Biochemist: The target is a rhodanese-like domain-containing protein, possibly just one domain of it: MTDVLAHDAELDAAGLNCPLPLLKAKMALNKMGSGQTLKVIATDAGSQRDIRTFARLAGHELLREEVDAGTYRYWLRKA

The starting binder is a nanobody: EVQLVESGGGLVKPGGSLRLSCAASGFLVSENLMAWFRQAPGKEREFVSAITTLGNTNYADSVKGRFTISRDNAKNSLYLQMNSLRAEDTAVYYCAAELERRRGIKITFDSVWGQGTLVTVSS

The predicted pose of the binder on its target:
């Protein structure tokens, strides 16, 4: 059974061109506490590299990544 | 009603400078992600620069060191200073805002775009 991870905020960045999904994710995470989870929804394929790189450099945990018919979903746990 | 109006485009020689302006109405530039995009003939619209609500700036690699994004909160305006212009900078430049909406834990955006201002870099 595939369950959606629980999350504390959900950012719908569908339709936004890179790097805007990443910039919006950074802005959302700045308002969140350590250990909280942000779900990010994007439709620009470039978001995949941006989000992976950001998580690694900022120390956030990329808990899950989904790709479904041009929609990309990321679950980030704030460090 | 929300609106973005660009100005400052024109014809300039390579190596020259232009300053683009974007006047916002119906919302505050200080409270929203503001960005510049451009579109050259036959190409997809591409990111140029952005400024976050905290004032952090971001630039496409092709313009770093030549372009500077800024805002004037008192005039509710966004600017793009373009220096050392090249022929490949020729494009229609668009001001954009991503207006945040929150409902519970969900964060969505309304995108607002200006009509664009043409920058032509030619000898």
């Amino acid at each position: 059974m595939t369950d959606v991870l629980a999350h504390d905020a959900e950012l719908d960045a569908a339709g936004l061109n890179c790097p805007l999904p990443l910039l919006k994710a950074k802005m959302a995470l700045n308002k969140m506490g350590s250990g909280q989870t942000l779900k990010v929804i994007a439709t620009d394929a470039g978001s995949q590299r941006d989000i992976r790189t950001f998580a690694r450099l900022a120390g956030h945990e990329l808990l899950r990544e989904e790709v479904d018919a041009g929609t990309y979903r990321y679950w980030l746990r704030k460090a | 009603e929300v609106q973005l109006v660009e100005s400052g485009g024109g014809l300039v020689k390579p190596g020259g400078s232009l300053r683009l302006s974007c006047a916002a109405s119906g919302f505050l530039v200080s409270e929203n992600l503001m960005a510049w995009f451009r579109q050259a003939p036959g190409k997809e619209r591409e990111f140029v620069s952005a400024i976050t609500t905290l004032g952090n700036t971001n630039y496409a690699d092709s313009v770093k060191g030549r372009f500077t994004i800024s805002r004037d909160n008192a005039k509710n305006s966004l600017y793009l200073q373009m220096n050392s212009l090249r022929a490949e900078d020729t494009a229609v430049y668009y001001c954009a805002a991503e207006l945040e909406r929150r409902r519970g834990i969900k964060i969505t955006f309304d995108s607002v775009w200006g009509q664009g201002t043409l920058v032509t870099v030619s000898s």

Where do they meet?

Structural biologist: The binder's CDRs and framework cover a helical face of the target, including L20, L23, K24 and M27, while CDR3 also runs along the target strand around E10. Numbering is sequential along each chain, not by an antibody scheme. Every structure and change in binding here is computed rather than measured.

Biochemist: Could A50M, in CDR2, weaken the interaction?

Structural biologist: Yes, it is predicted to weaken it greatly. Binder A50 only grazes target L23, and with methionine there is no reliable model of the complex. The longer side chain probably lacks room.

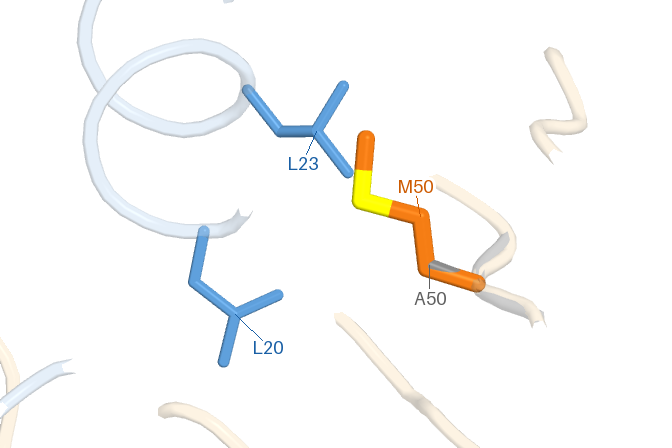
A50M laid onto the earlier design's pose, with the old side chain gray, the new one orange, and target L20 and L23 blue. Dashes in these pictures mark polar contacts in a single prediction; only those that persist from model to model count as bonds in the text.

Biochemist: Does A50V enhance binding?

Structural biologist: No, predicted binding drops sharply. Again the binder finds no convincing placement, which suggests that even a small branched side chain is too much beside target L23.

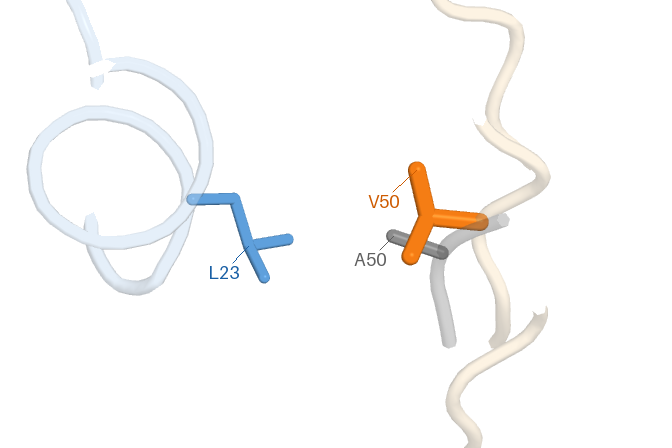
A50V beside target L23.

Biochemist: Any benefit from I105H, in CDR3?

Structural biologist: None; it's a predicted liability. Histidine keeps isoleucine's packing against target D8 and its backbone hydrogen bond with E10, and adds contact with A9, but binder T53 loses target M27. That loss may matter, or this spot may prefer a nonpolar side chain.

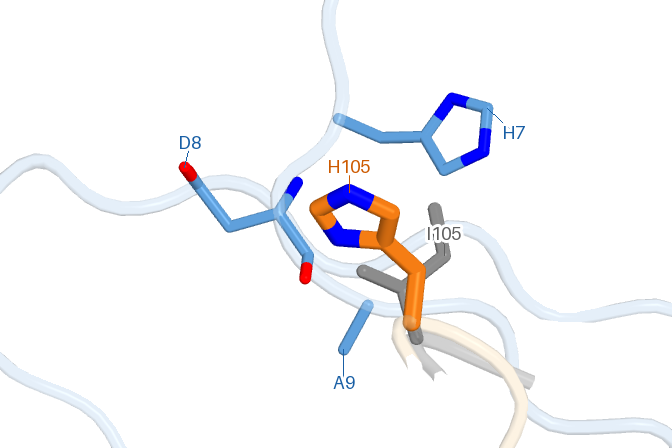
I105H with target H7, D8 and A9.

Biochemist: Is the S111Y mutant a better binder than the incumbent, our best design so far?

Structural biologist: No, it is predicted to be far poorer. Binder S111, in CDR3, just brushes target L16, and the tyrosine mutant cannot be placed with confidence. A bulky ring may crowd this edge of the interface.

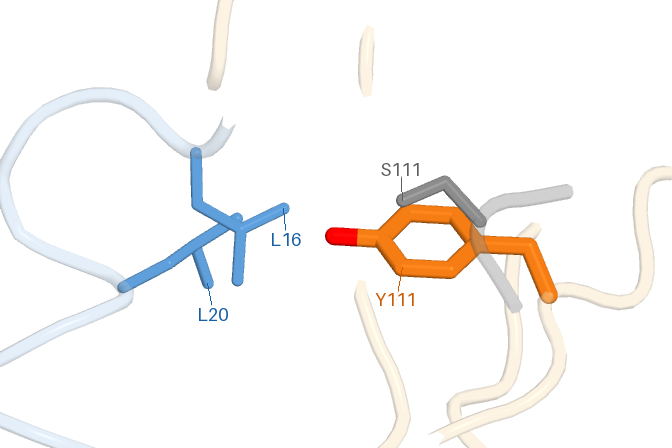
S111Y with target L16 and L20.

Biochemist: Does the N56E mutant bind more poorly than the incumbent?

Structural biologist: No, it is predicted to bind more strongly, and it becomes the incumbent. Binder N56, in CDR2, has no lasting target contact, whereas glutamate forms a salt bridge with target K26. Meanwhile, binder K106 loses its packing against target E10. A longer polar side chain plausibly suits the lysine's surroundings, though this comparison doesn't establish that charge is the reason.

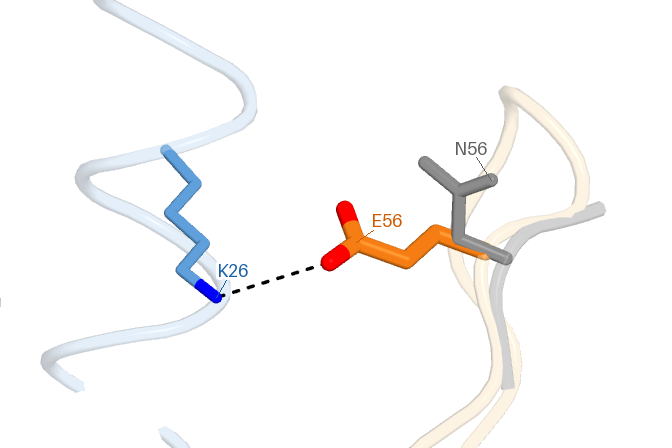
N56E beside target K26.

Biochemist: Could T53Y weaken the interaction?

Structural biologist: Unlikely; predicted binding stays similar. In CDR2, threonine rests against target M27. Tyrosine keeps that contact, reaches target N30 and K31, and hydrogen-bonds to N30 and the M27 backbone. Binder F109 also picks up target M27. The extra contacts bring no evident gain, so threonine stays.

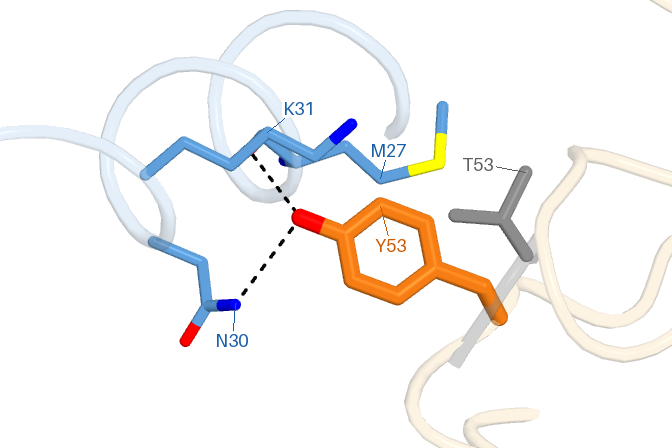
T53Y with target M27, N30 and K31.

Biochemist: Does A50D enhance binding?

Structural biologist: No, it is expected to reduce binding severely. Alanine's light contact with target L23 gives way to a complex that cannot be modelled reliably. Burying a charge near leucine could be costly, but methionine and valine fail too, so size is the likelier common cause.

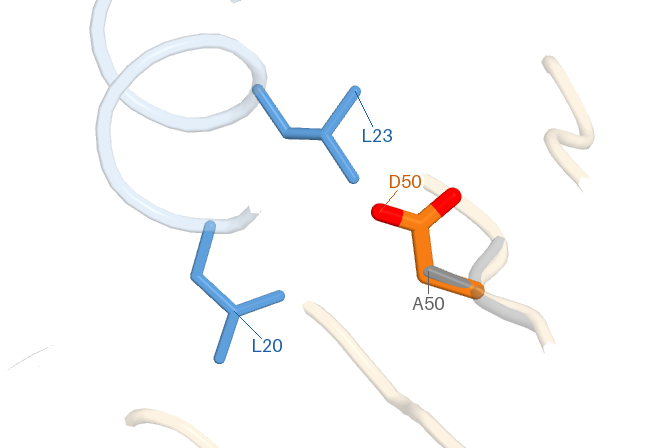
A50D laid onto the earlier design's pose, with target L20 and L23.

Biochemist: Any benefit from T52L?

Structural biologist: Yes, a large predicted benefit, and this mutant, which also carries N56E, is the new incumbent. Threonine at this CDR2 position contacts only target M27; leucine lies against both K26 and M27. Its larger nonpolar surface probably suits the methionine and the hydrocarbon stem of the lysine.

The surrounding interface shifts too. Binder F47, E56 and E100 gain packing against target L23, K26 and K31, respectively. Binder L33 loses its packing with target K24, binder L54 its packing with target N30, and binder I107 its backbone hydrogen bond with target D12. The gain may therefore reflect the overall fit as well.

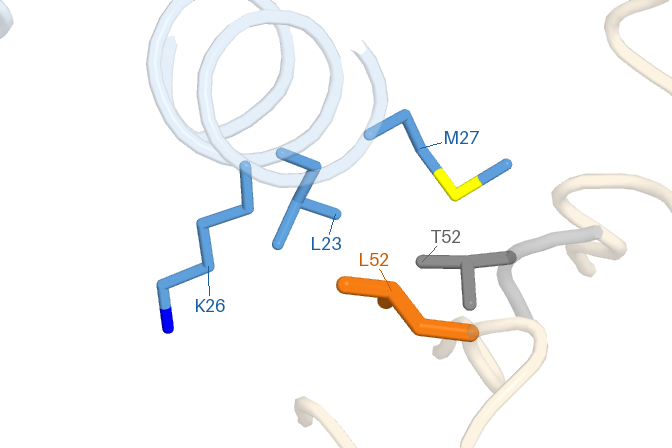
T52L with target L23, K26 and M27.

Biochemist: Is the K106H mutant a better binder than the incumbent?

Structural biologist: No, they're predicted to be on par. Lysine and histidine both merely skim target E10, so this CDR3 side chain seems to contribute little. Lysine stays.

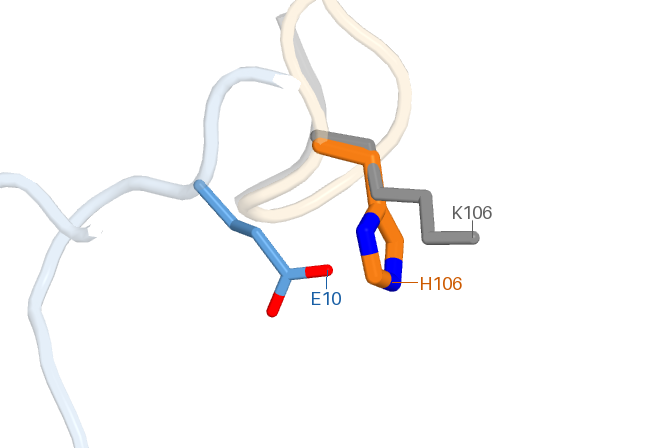
K106H beside target E10.

Biochemist: Does N58H leave the binder worse off?

Structural biologist: No, computed binding is comparable. Asparagine and histidine each sit against target L23 from CDR2. The ring apparently offers nothing beyond the amide, and the swap isn't kept.

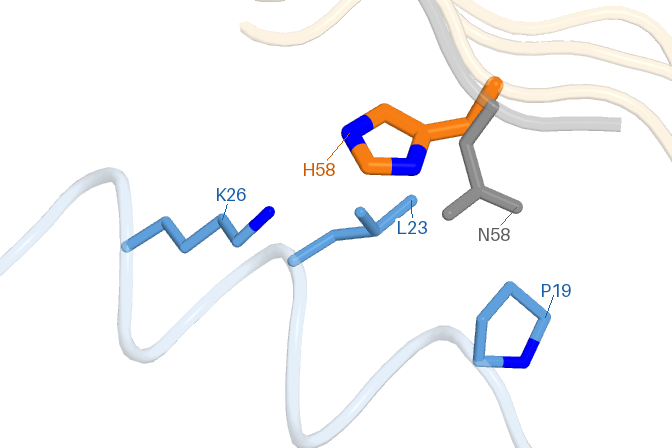
N58H with target P19, L23 and K26.

Biochemist: Could L33M, in CDR1, weaken the interaction?

Structural biologist: Unlikely; it is expected to stay similar. Leucine contacts target M27, while methionine spreads across L23, K24 and M27, and binder F47 gains target L20. Either hydrophobic side chain seems adequate, so leucine remains.

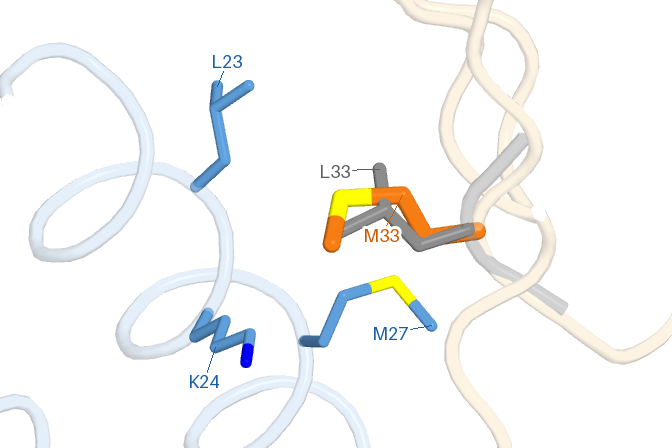
L33M with target L23, K24 and M27.

Biochemist: Does T53L enhance binding?

Structural biologist: No, predicted binding is essentially unaltered. Leucine meets target M27 as threonine does, and binder L52 gains contact with target L23. With tyrosine also neutral, this position looks tolerant, and the incumbent stands.

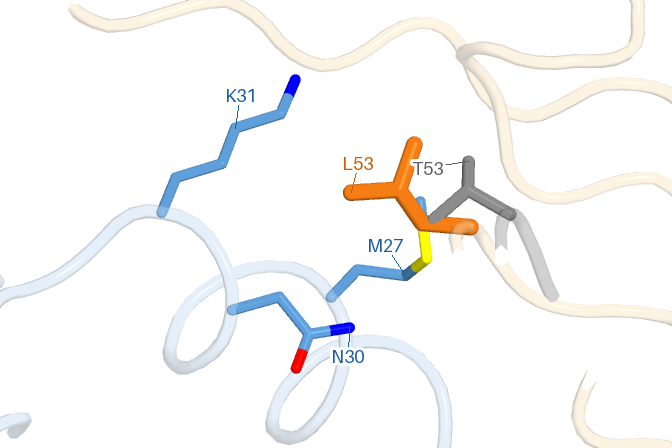
T53L with target M27, N30 and K31.

Biochemist: Any benefit from R102M, in CDR3?

Structural biologist: No predicted benefit, and no harm. Arginine lightly touches target A9, A28, K31 and M32; methionine just reaches D8 and A9. Removing a positive charge near target K31 might seem helpful, but these contacts are probably too glancing to matter. Arginine stays.

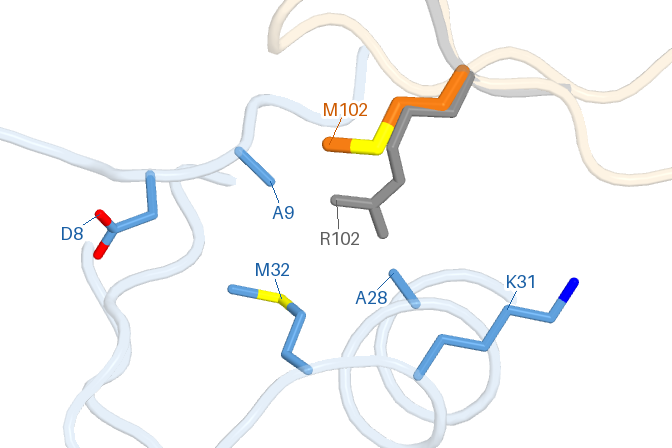
R102M with target D8, A9, A28, K31 and M32.

Biochemist: Does the I107P mutant outdo the incumbent?

Structural biologist: No, it is predicted to be a far poorer binder. In CDR3, isoleucine nestles against target A9 and A28 and makes a backbone hydrogen bond with target E10. With proline, no dependable bound arrangement emerges. Proline lacks an amide hydrogen and restricts the backbone, so it probably disrupts the strand pairing as well as the packing.

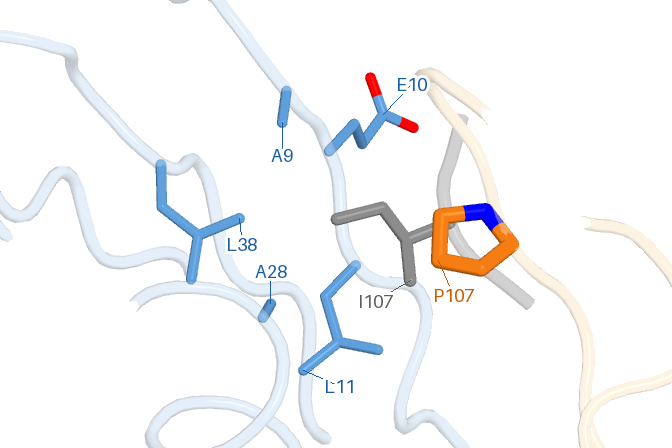
I107P with target A9, E10, L11, A28 and L38.

Biochemist: Does the L54I mutant bind more poorly than the incumbent?

Structural biologist: No, modelled binding is comparable. Both isomers only graze target N30, so the branching of this CDR2 side chain seems unimportant. Leucine is retained.

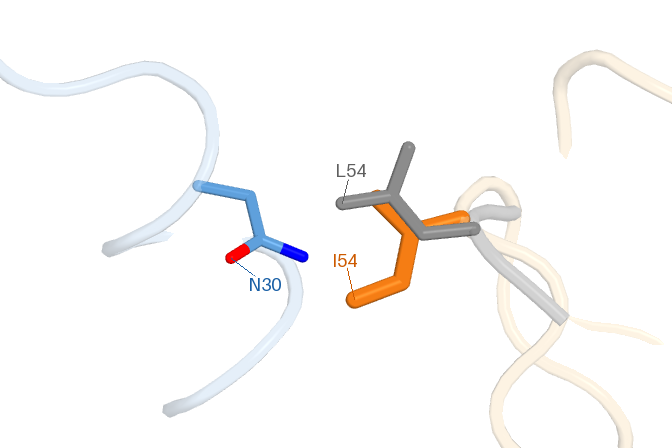
L54I beside target N30.

Biochemist: Could E56Q weaken the interaction?

Structural biologist: Unlikely; the prediction is about the same. Glutamate lies against target K26 and forms a salt bridge with it, while glutamine holds no persistent contact. The salt bridge thus appears dispensable, at least with binder L52 present, and the contacts don't explain why glutamine does as well. Glutamate stays.

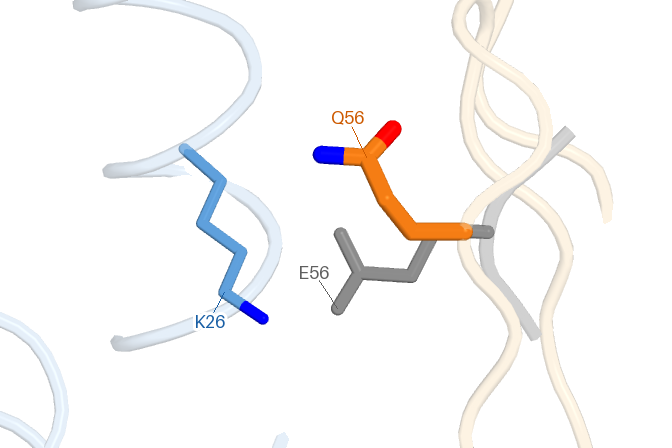
E56Q beside target K26.

Biochemist: Does E100Q, in CDR3, enhance binding?

Structural biologist: Yes, it is predicted to enhance binding, and this mutant becomes the incumbent. Glutamine keeps glutamate's packing against target K31 but gives up the salt bridge. The contacts alone don't account for the gain. One possibility is that stripping water from the carboxylate costs more than the charge pair returns, making a neutral amide the better fit.

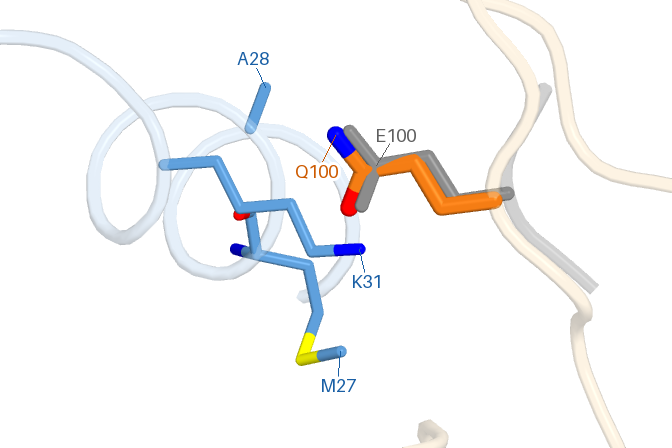
E100Q with target M27, A28 and K31.

Biochemist: Which design is best overall?

Structural biologist: The one carrying T52L, N56E and E100Q. It is predicted to bind far better than the start, with a confidently modelled interface.

Its sequence is: EVQLVESGGGLVKPGGSLRLSCAASGFLVSENLMAWFRQAPGKEREFVSAILTLGETNYADSVKGRFTISRDNAKNSLYLQMNSLRAEDTAVYYCAAELQRRRGIKITFDSVWGQGTLVTVSS

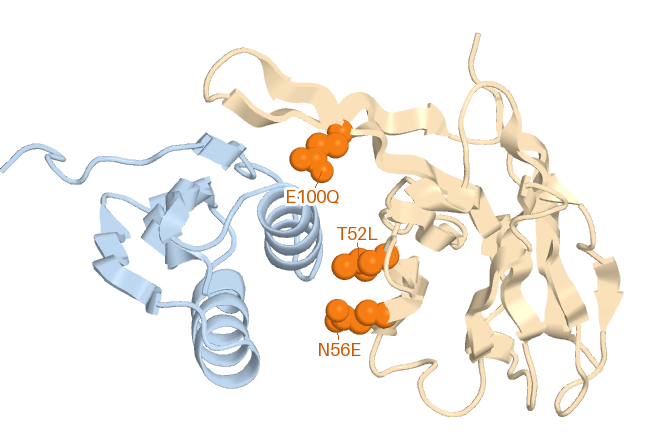
The final complex, with the target pale blue, the binder pale orange, and the T52L, N56E and E100Q side chains as orange spheres.

Biochemist: What does this target want from a binder?

Structural biologist: The predictions favor hydrophobic cover over its helical face. Binder F37 and F47 cover target L20, P19 and L23, binder L33 and F109 meet target M27, and leucine at binder position 52, much preferred to threonine, spans target K26 and M27. They also favor a CDR3 that pairs with the target strand, with isoleucines at 105 and 107 hydrogen-bonding through their backbones to target E10.

Near the target's lysines, the favored design has long polar side chains, but they needn't all be charged. Binder E98 pairs with target K24, position 56 accepts glutamate or glutamine, and position 100 prefers glutamine. Binder positions 33, 53, 54, 58, 102 and 106 tolerate the swaps tried, with no gain even where contacts are added.

The predictions favor keeping binder A50 and S111 small, and avoiding histidine at 105 and proline at 107.